The surface this binder covers, on a lipocalin from Rhipicephalinae ticks, runs from a partly hydrophobic patch beside a helix, across strand residues, to loops bearing both charged and nonpolar side chains. Against it lie the two helices of a 66-residue minibinder. Every structure and binding effect described here is computed, and nothing has been measured.

Target sequence: MREKHFFVAAVFATIITTAYCSCSSGCSVYNLYIQDFFNTSEPVWVYNSTATTMQGCKVDVLSGIVGKTISFQRRYIQGNRTVRESLTGLIGTDLDTIYINTGGSSCQKEKLLYFSYDHQCAVLEVTMPNSCRTPHYELRLRNSSVSAPPLYECQQKFISYHGAGHRVYANDCQRILGPGCQQAHPCYNG

Starting binder sequence: MKRELTEDEREQVRWTRTNYITSKRILEGARRRAEREGTESARHTAEFAERMFRDAEAEYRAALRL

Modelled complex:
Amino acid sequence: MREKHFFVAAVFATIITTAYCSCSSGCSVYNLYIQDFFNTSEPVWVYNSTATTMQGCKVDVLSGIVGKTISFQRRYIQGNRTVRESLTGLIGTDLDTIYINTGGSSCQKEKLLYFSYDHQCAVLEVTMPNSCRTPHYELRLRNSSVSAPPLYECQQKFISYHGAGHRVYANDCQRILGPGCQQAHPCYNG
Amino acid sequence: MKRELTEDEREQVRWTRTNYITSKRILEGARRRAEREGTESARHTAEFAERMFRDAEAEYRAALRL
């Protein structure tokens, strides 16, 4: 029996080659499953983003997965407010894409472009309701990896799509996970 | 004691330098916006950008000491 580690390494090499060859349509990144990215008990932070809108301390915490439906809580700081969203997403037929239903907009989706071998970091293409035709890119890290620089391969993949963007995570973002972080001020201005 | 940096360590320097440069640019823009708009929201955005910049700067300085 093949060891799962051998098979995963070979598959990642193939995925990278396919993604690098990117065509205008019909190209898919094989063996990238966005469910596997979301399926963690760890908070998942956005570390770097190419978005023009400043959403600091952006973090997702899984609520549950039932079939192709993923439920999660998303928090971020915008201005002097902490925003909290309860979101549901539907995994698309491609399996690398989740379609997020927020407030009636149907153009919000996230596509997994790279997922590190150790599952600690990922690169996502994000389409937001206010920019349906102009996606941005996010480098996301699981909470256990966020205190150190991202894995080199994740850094390089993220840069390859649009450049380094900007940092949106700071060490004091951890406060947003506390029990009082549903309120705008206690977790941010502590 | 000085030593030759590994490839991983050289990449860490490049990454932290990029984050330092971009976070500084973002902070400068957020400060200009806060001065122009004078709103509490714009001031808090600049304060958050400063914290991100300080963390990115500290990481870059740590990488340079490898």

Each trial mutates the parent sequence, meaning the best binder so far. Residues belong to the binder unless marked as the target's.

What does N19T do in the first helix?

Result: It is predicted to impair binding. N19 hydrogen-bonds to target N48, whereas the threonine variant cannot be placed reliably on the target. Threonine can also form hydrogen bonds, but its shorter, branched side chain may not reach this partner.

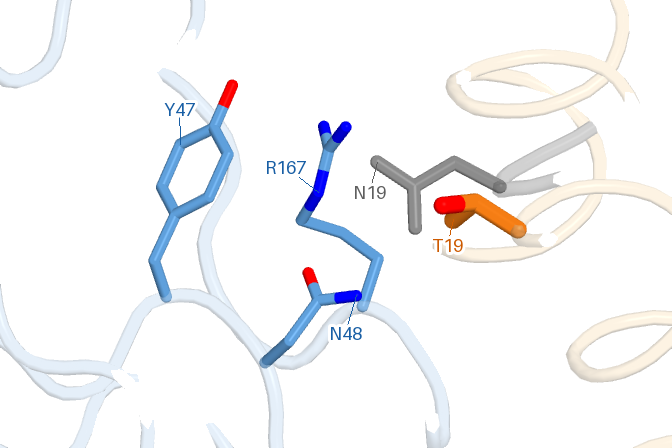
N19T, with the old side chain in gray, the new one in orange, and target Y47, N48 and R167 in blue. These views use one predicted model apiece and draw its polar contacts as dashes; the text goes by what most predictions agree on, which may be fewer bonds.

What if E11D shortens an acidic side chain on the same helix?

Result: The mutation is predicted to be harmless, but is not kept. Both glutamate and aspartate rest against target Y152, so this contact seems to tolerate either length.

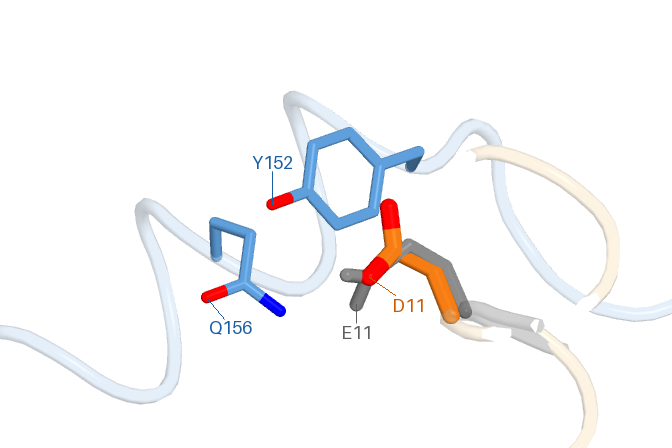
E11D beside target Y152 and Q156.

How does the second helix respond to R51Y together with E59A?

Result: Predicted affinity is far lower, and no dependable bound structure emerges. In the parent sequence, R51 forms a salt bridge with target D172, and E59 with target R167. Neither replacement carries a charge, which plausibly explains the loss, though we cannot apportion it between them.

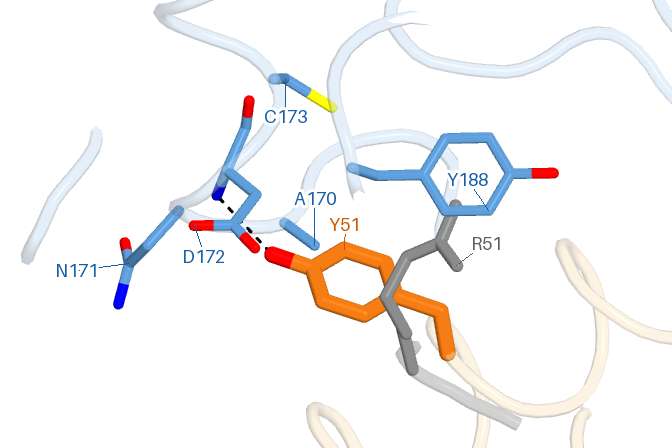
R51Y near target D172 and Y188.

Suppose we combine D8R in the first helix with E40D in the second?

Result: The pair is expected to enhance affinity, and both mutations enter the parent sequence. D8 has no stable partner, while R8 lies against target Y152 and forms a salt bridge with target E153. Residue 40 only grazes target N80 in either form. The contacts point toward position 8, perhaps through added packing or the removal of a negative charge near target E153, but neither mutation is tested alone.

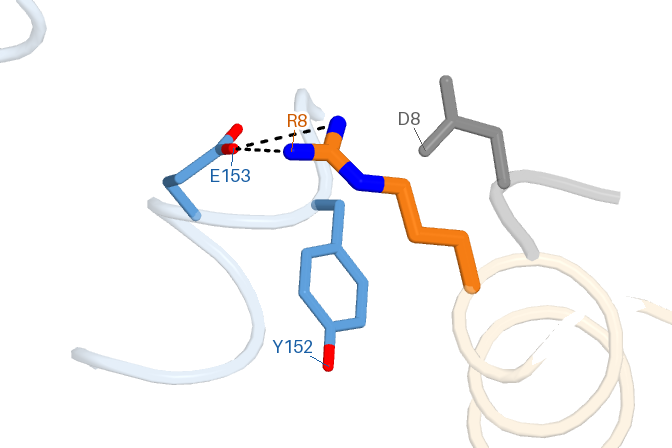
D8R with target Y152 and E153.

What happens when E59D keeps a charge on the second helix but shortens its reach?

Result: This is predicted to improve binding and is carried forward. E59 hydrogen-bonds to target Y47 and pairs with target R167; D59 retains only the salt bridge. The contacts alone do not explain the gain, although aspartate has less flexibility to give up on binding.

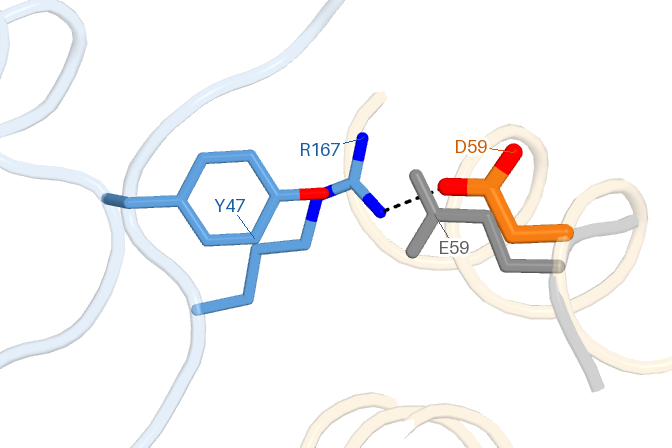
E59D with target Y47 and R167.

Staying on that helix, what do you expect from E47Y plus D55E?

Result: This variant is expected to be a weaker binder and is set aside. Unlike E47, Y47 settles against target Y188 and N189. E55 preserves the contacts of D55 with target A170 and N171, including a hydrogen bond to the latter's backbone, and adds a salt bridge to target R167. Nearby, M52 gains packing while F48 loses touch with target C173. The cause of the decline is unclear, and added contacts evidently guarantee nothing.

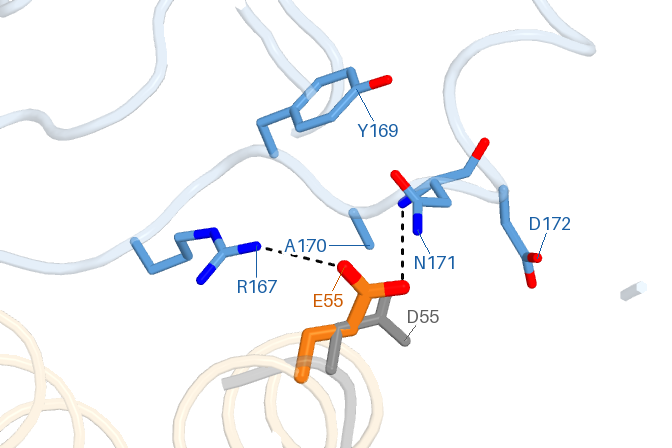
D55E beside target R167, A170 and N171.

How about W15Y in the first helix, paired with E47S?

Result: Together they are predicted to be very harmful, leaving the binder's placement uncertain. W15 nestles among target N48, L139, P150, Q155 and I159, whereas E47 makes no lasting contact. The likelier cause is that tyrosine fills this largely nonpolar patch less well than tryptophan's double ring, though the trial does not isolate it.

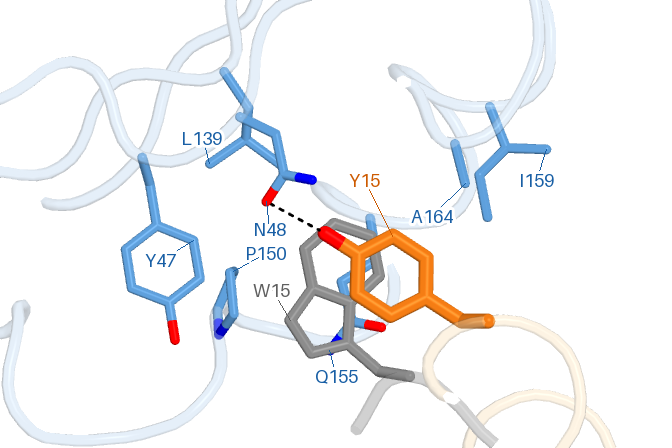
W15Y among target N48, L139, P150, Q155 and I159.

What follows when M52V puts a short, branched side chain in the second helix?

Result: Predicted affinity is much higher, and V52 joins the parent sequence. Methionine touches target M54, R167 and V168; valine touches only R167 of these. Farther away, the salt bridge from R8 to target E153 reappears. The contacts do not account for so large a gain, but a compact side chain may let the helix seat better against the target loop.

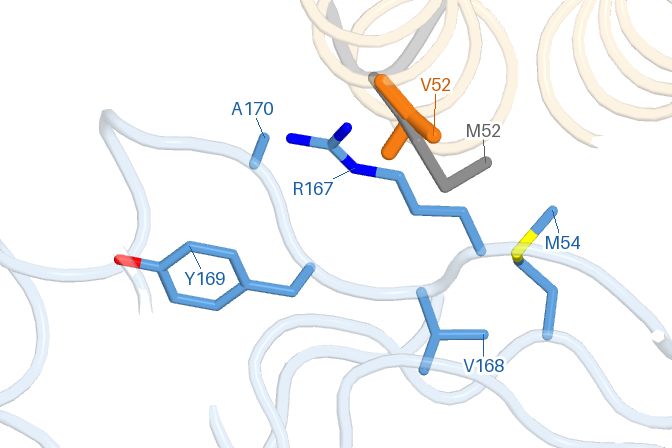
M52V facing target M54, R167 and V168.

Back on the first helix, what does the ring introduced by Q12Y change?

Result: Predicted affinity is about the same, so Q12 stays. Tyrosine keeps the contact with target P149 but gives up the hydrogen bond to target Q155. Packing of R8 against target Y152 and of W15 against target F158 also lapses, apparently at little net cost.

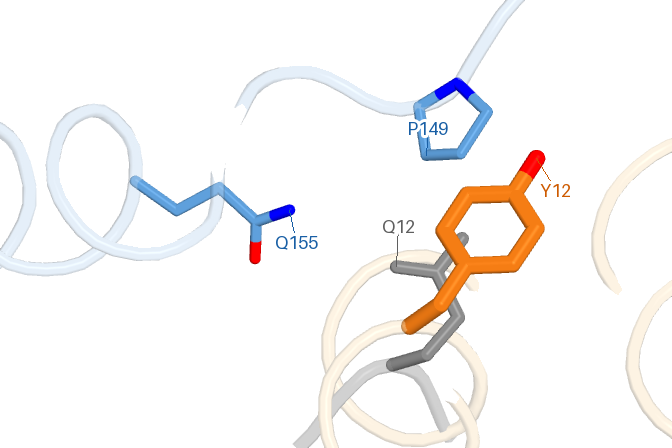
Q12Y with target P149 and Q155.

And if R8M replaces a long charged side chain with a long neutral one?

Result: It is predicted to be harmless, and the parent sequence keeps R8. Methionine still leans on target Y152 but cannot form the salt bridge with target E153. That bridge therefore looks dispensable; any benefit at this position may come from packing or from losing the original aspartate.

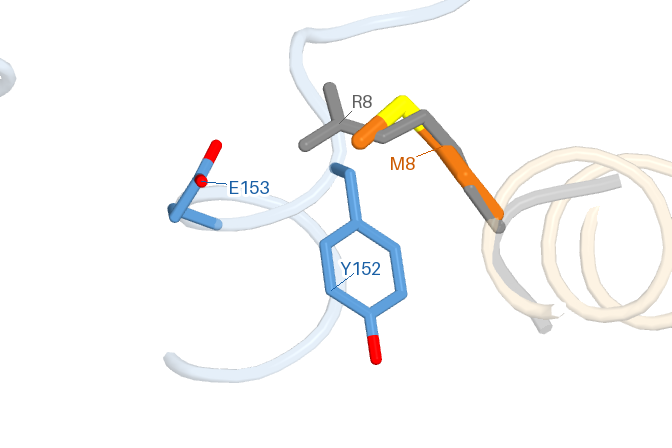
R8M beside target Y152 and E153.

What is the effect of S41N, early in the second helix?

Result: No real change in affinity is expected, and S41 remains. Serine only brushes target G79 and N80, while asparagine hydrogen-bonds to the backbone of target N80. The new bond may merely replace one made with water.

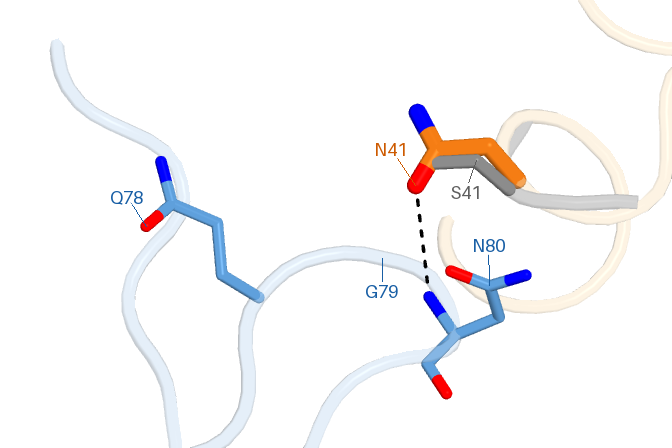
S41N near target G79 and N80.

What if F48G removes a side chain from that helix altogether?

Result: The removal is predicted to be harmless, though it is not adopted. F48 lies against target G56, C57, I77, V168 and C173, while glycine holds no persistent contact. Elsewhere, W15 trades target P150 for A164, N19 gains contact with target R167, and D40 loses a hydrogen bond to target N80. These shifts do not clearly explain why the ring can be spared.

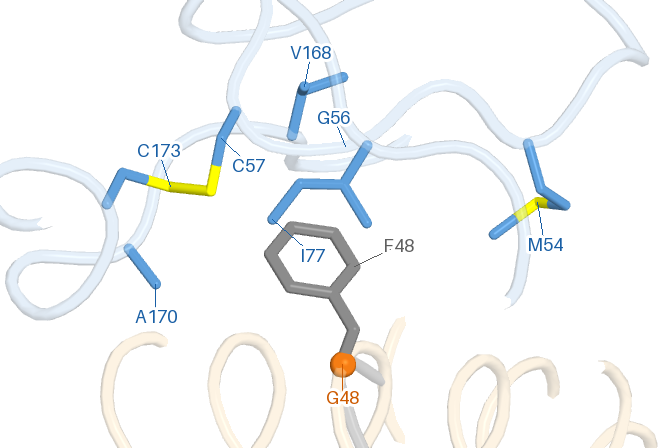
F48G with target G56, C57, I77, V168 and C173.

How do S41A and A56S fare together?

Result: Predicted binding is essentially unchanged, and neither is retained. Before and after, residue 41 skims target G79 and N80, and residue 56 skims target R167. H44 picks up a contact with target P186, but the mutated side chains seem too marginal to matter.

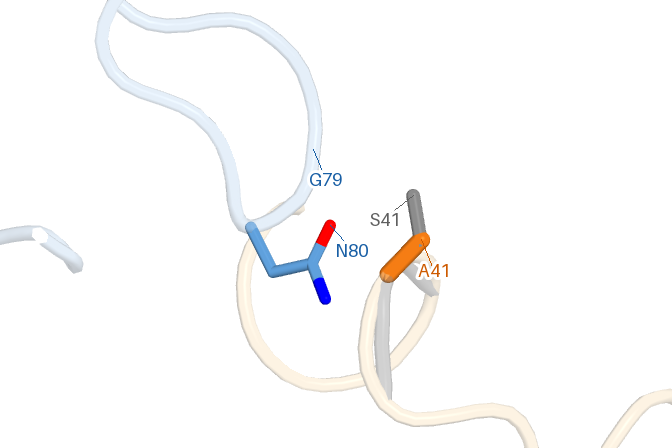
S41A beside target G79 and N80.

What comes of restoring glutamate with D40E while adding a hydroxyl with F48Y?

Result: The variant is expected to bind about as well as the parent sequence, which stands. E40 loses the hydrogen bond that D40 makes to target N80. Y48 hydrogen-bonds to the backbone of target C57 and V168, and its packing shifts to include target M54, A170 and Y188. The effects may cancel, or both may be small.

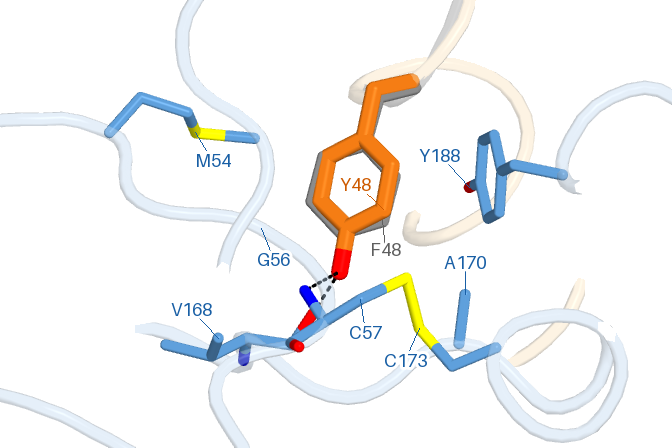
F48Y among target M54, C57, V168, A170 and Y188.

What does a larger hydrophobic residue, I26F, do in the first helix?

Result: Predicted affinity hardly moves, so I26 is kept. Phenylalanine preserves the contact with target H166 and also reaches target M54. Along the helix, W15 gains contact with target P149, but R8 loses target Y152 and E153, and Q12 its hydrogen bond to target Q155. Gains and losses possibly offset each other.

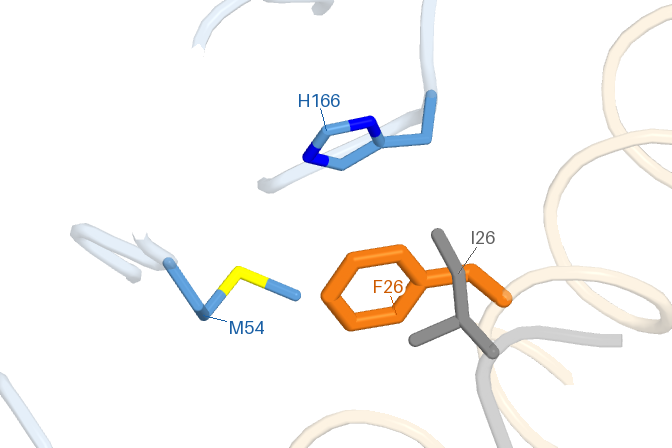
I26F with target M54 and H166.

What would you predict for V52Y combined with D59Q?

Result: The pair is expected to reduce affinity sharply, and it yields no trustworthy bound arrangement. V52 and D59 both engage target R167, through packing and a salt bridge respectively. Tyrosine may crowd the site, and glutamine lacks the complementary charge; either or both could be responsible.

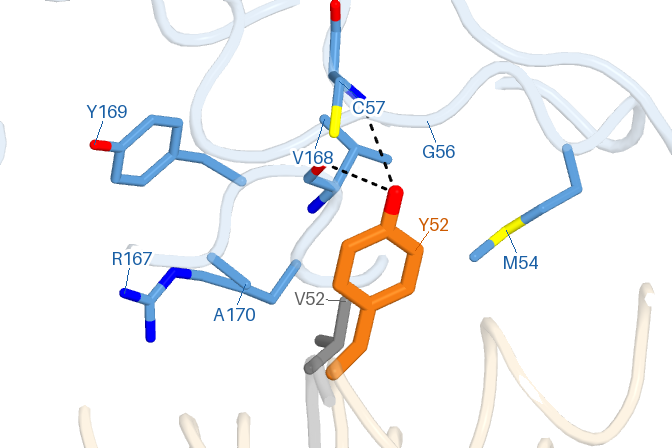
V52Y near target M54, R167 and V168.

The best design overall carries D8R, E40D, M52V and D59 in place of E59. It is expected to be a far stronger binder than the start, and its interface is modelled with confidence.

Final binder sequence: MKRELTEREREQVRWTRTNYITSKRILEGARRRAEREGTDSARHTAEFAERVFRDAEADYRAALRL

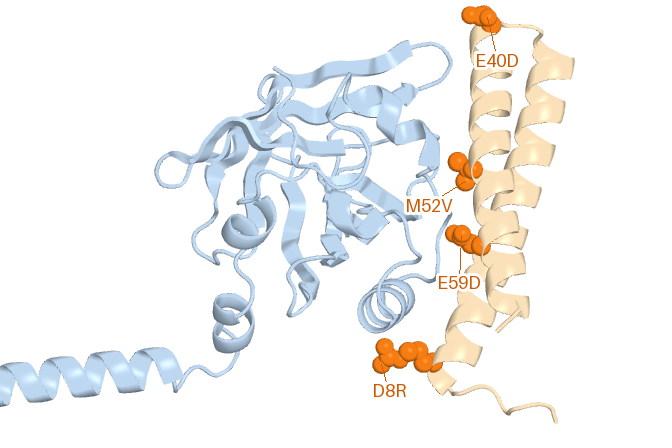
The final complex, with the target pale blue, the binder pale orange and the side chains that differ from the start as orange spheres.

So what does this target want from a binder? On the first helix, the predictions favor tryptophan at 15 for the patch around target L139, P150 and I159, and asparagine at 19 to reach target N48. At 8, a long side chain against target Y152 serves whether it is arginine or methionine. On the second helix, they favor compact valine at 52 and short, acidic aspartate at 59, both facing target R167. They also support keeping R51 opposite target D172 and D55 against target N171, although the evidence for these, as for W15, comes from paired mutations.

Positions 11, 12, 26, 41, 48 and 56 tolerate the substitutions tried. The predictions argue against threonine at 19 and, less certainly, against a smaller ring at 15, bulk at 52, or loss of charge at 51 and 59.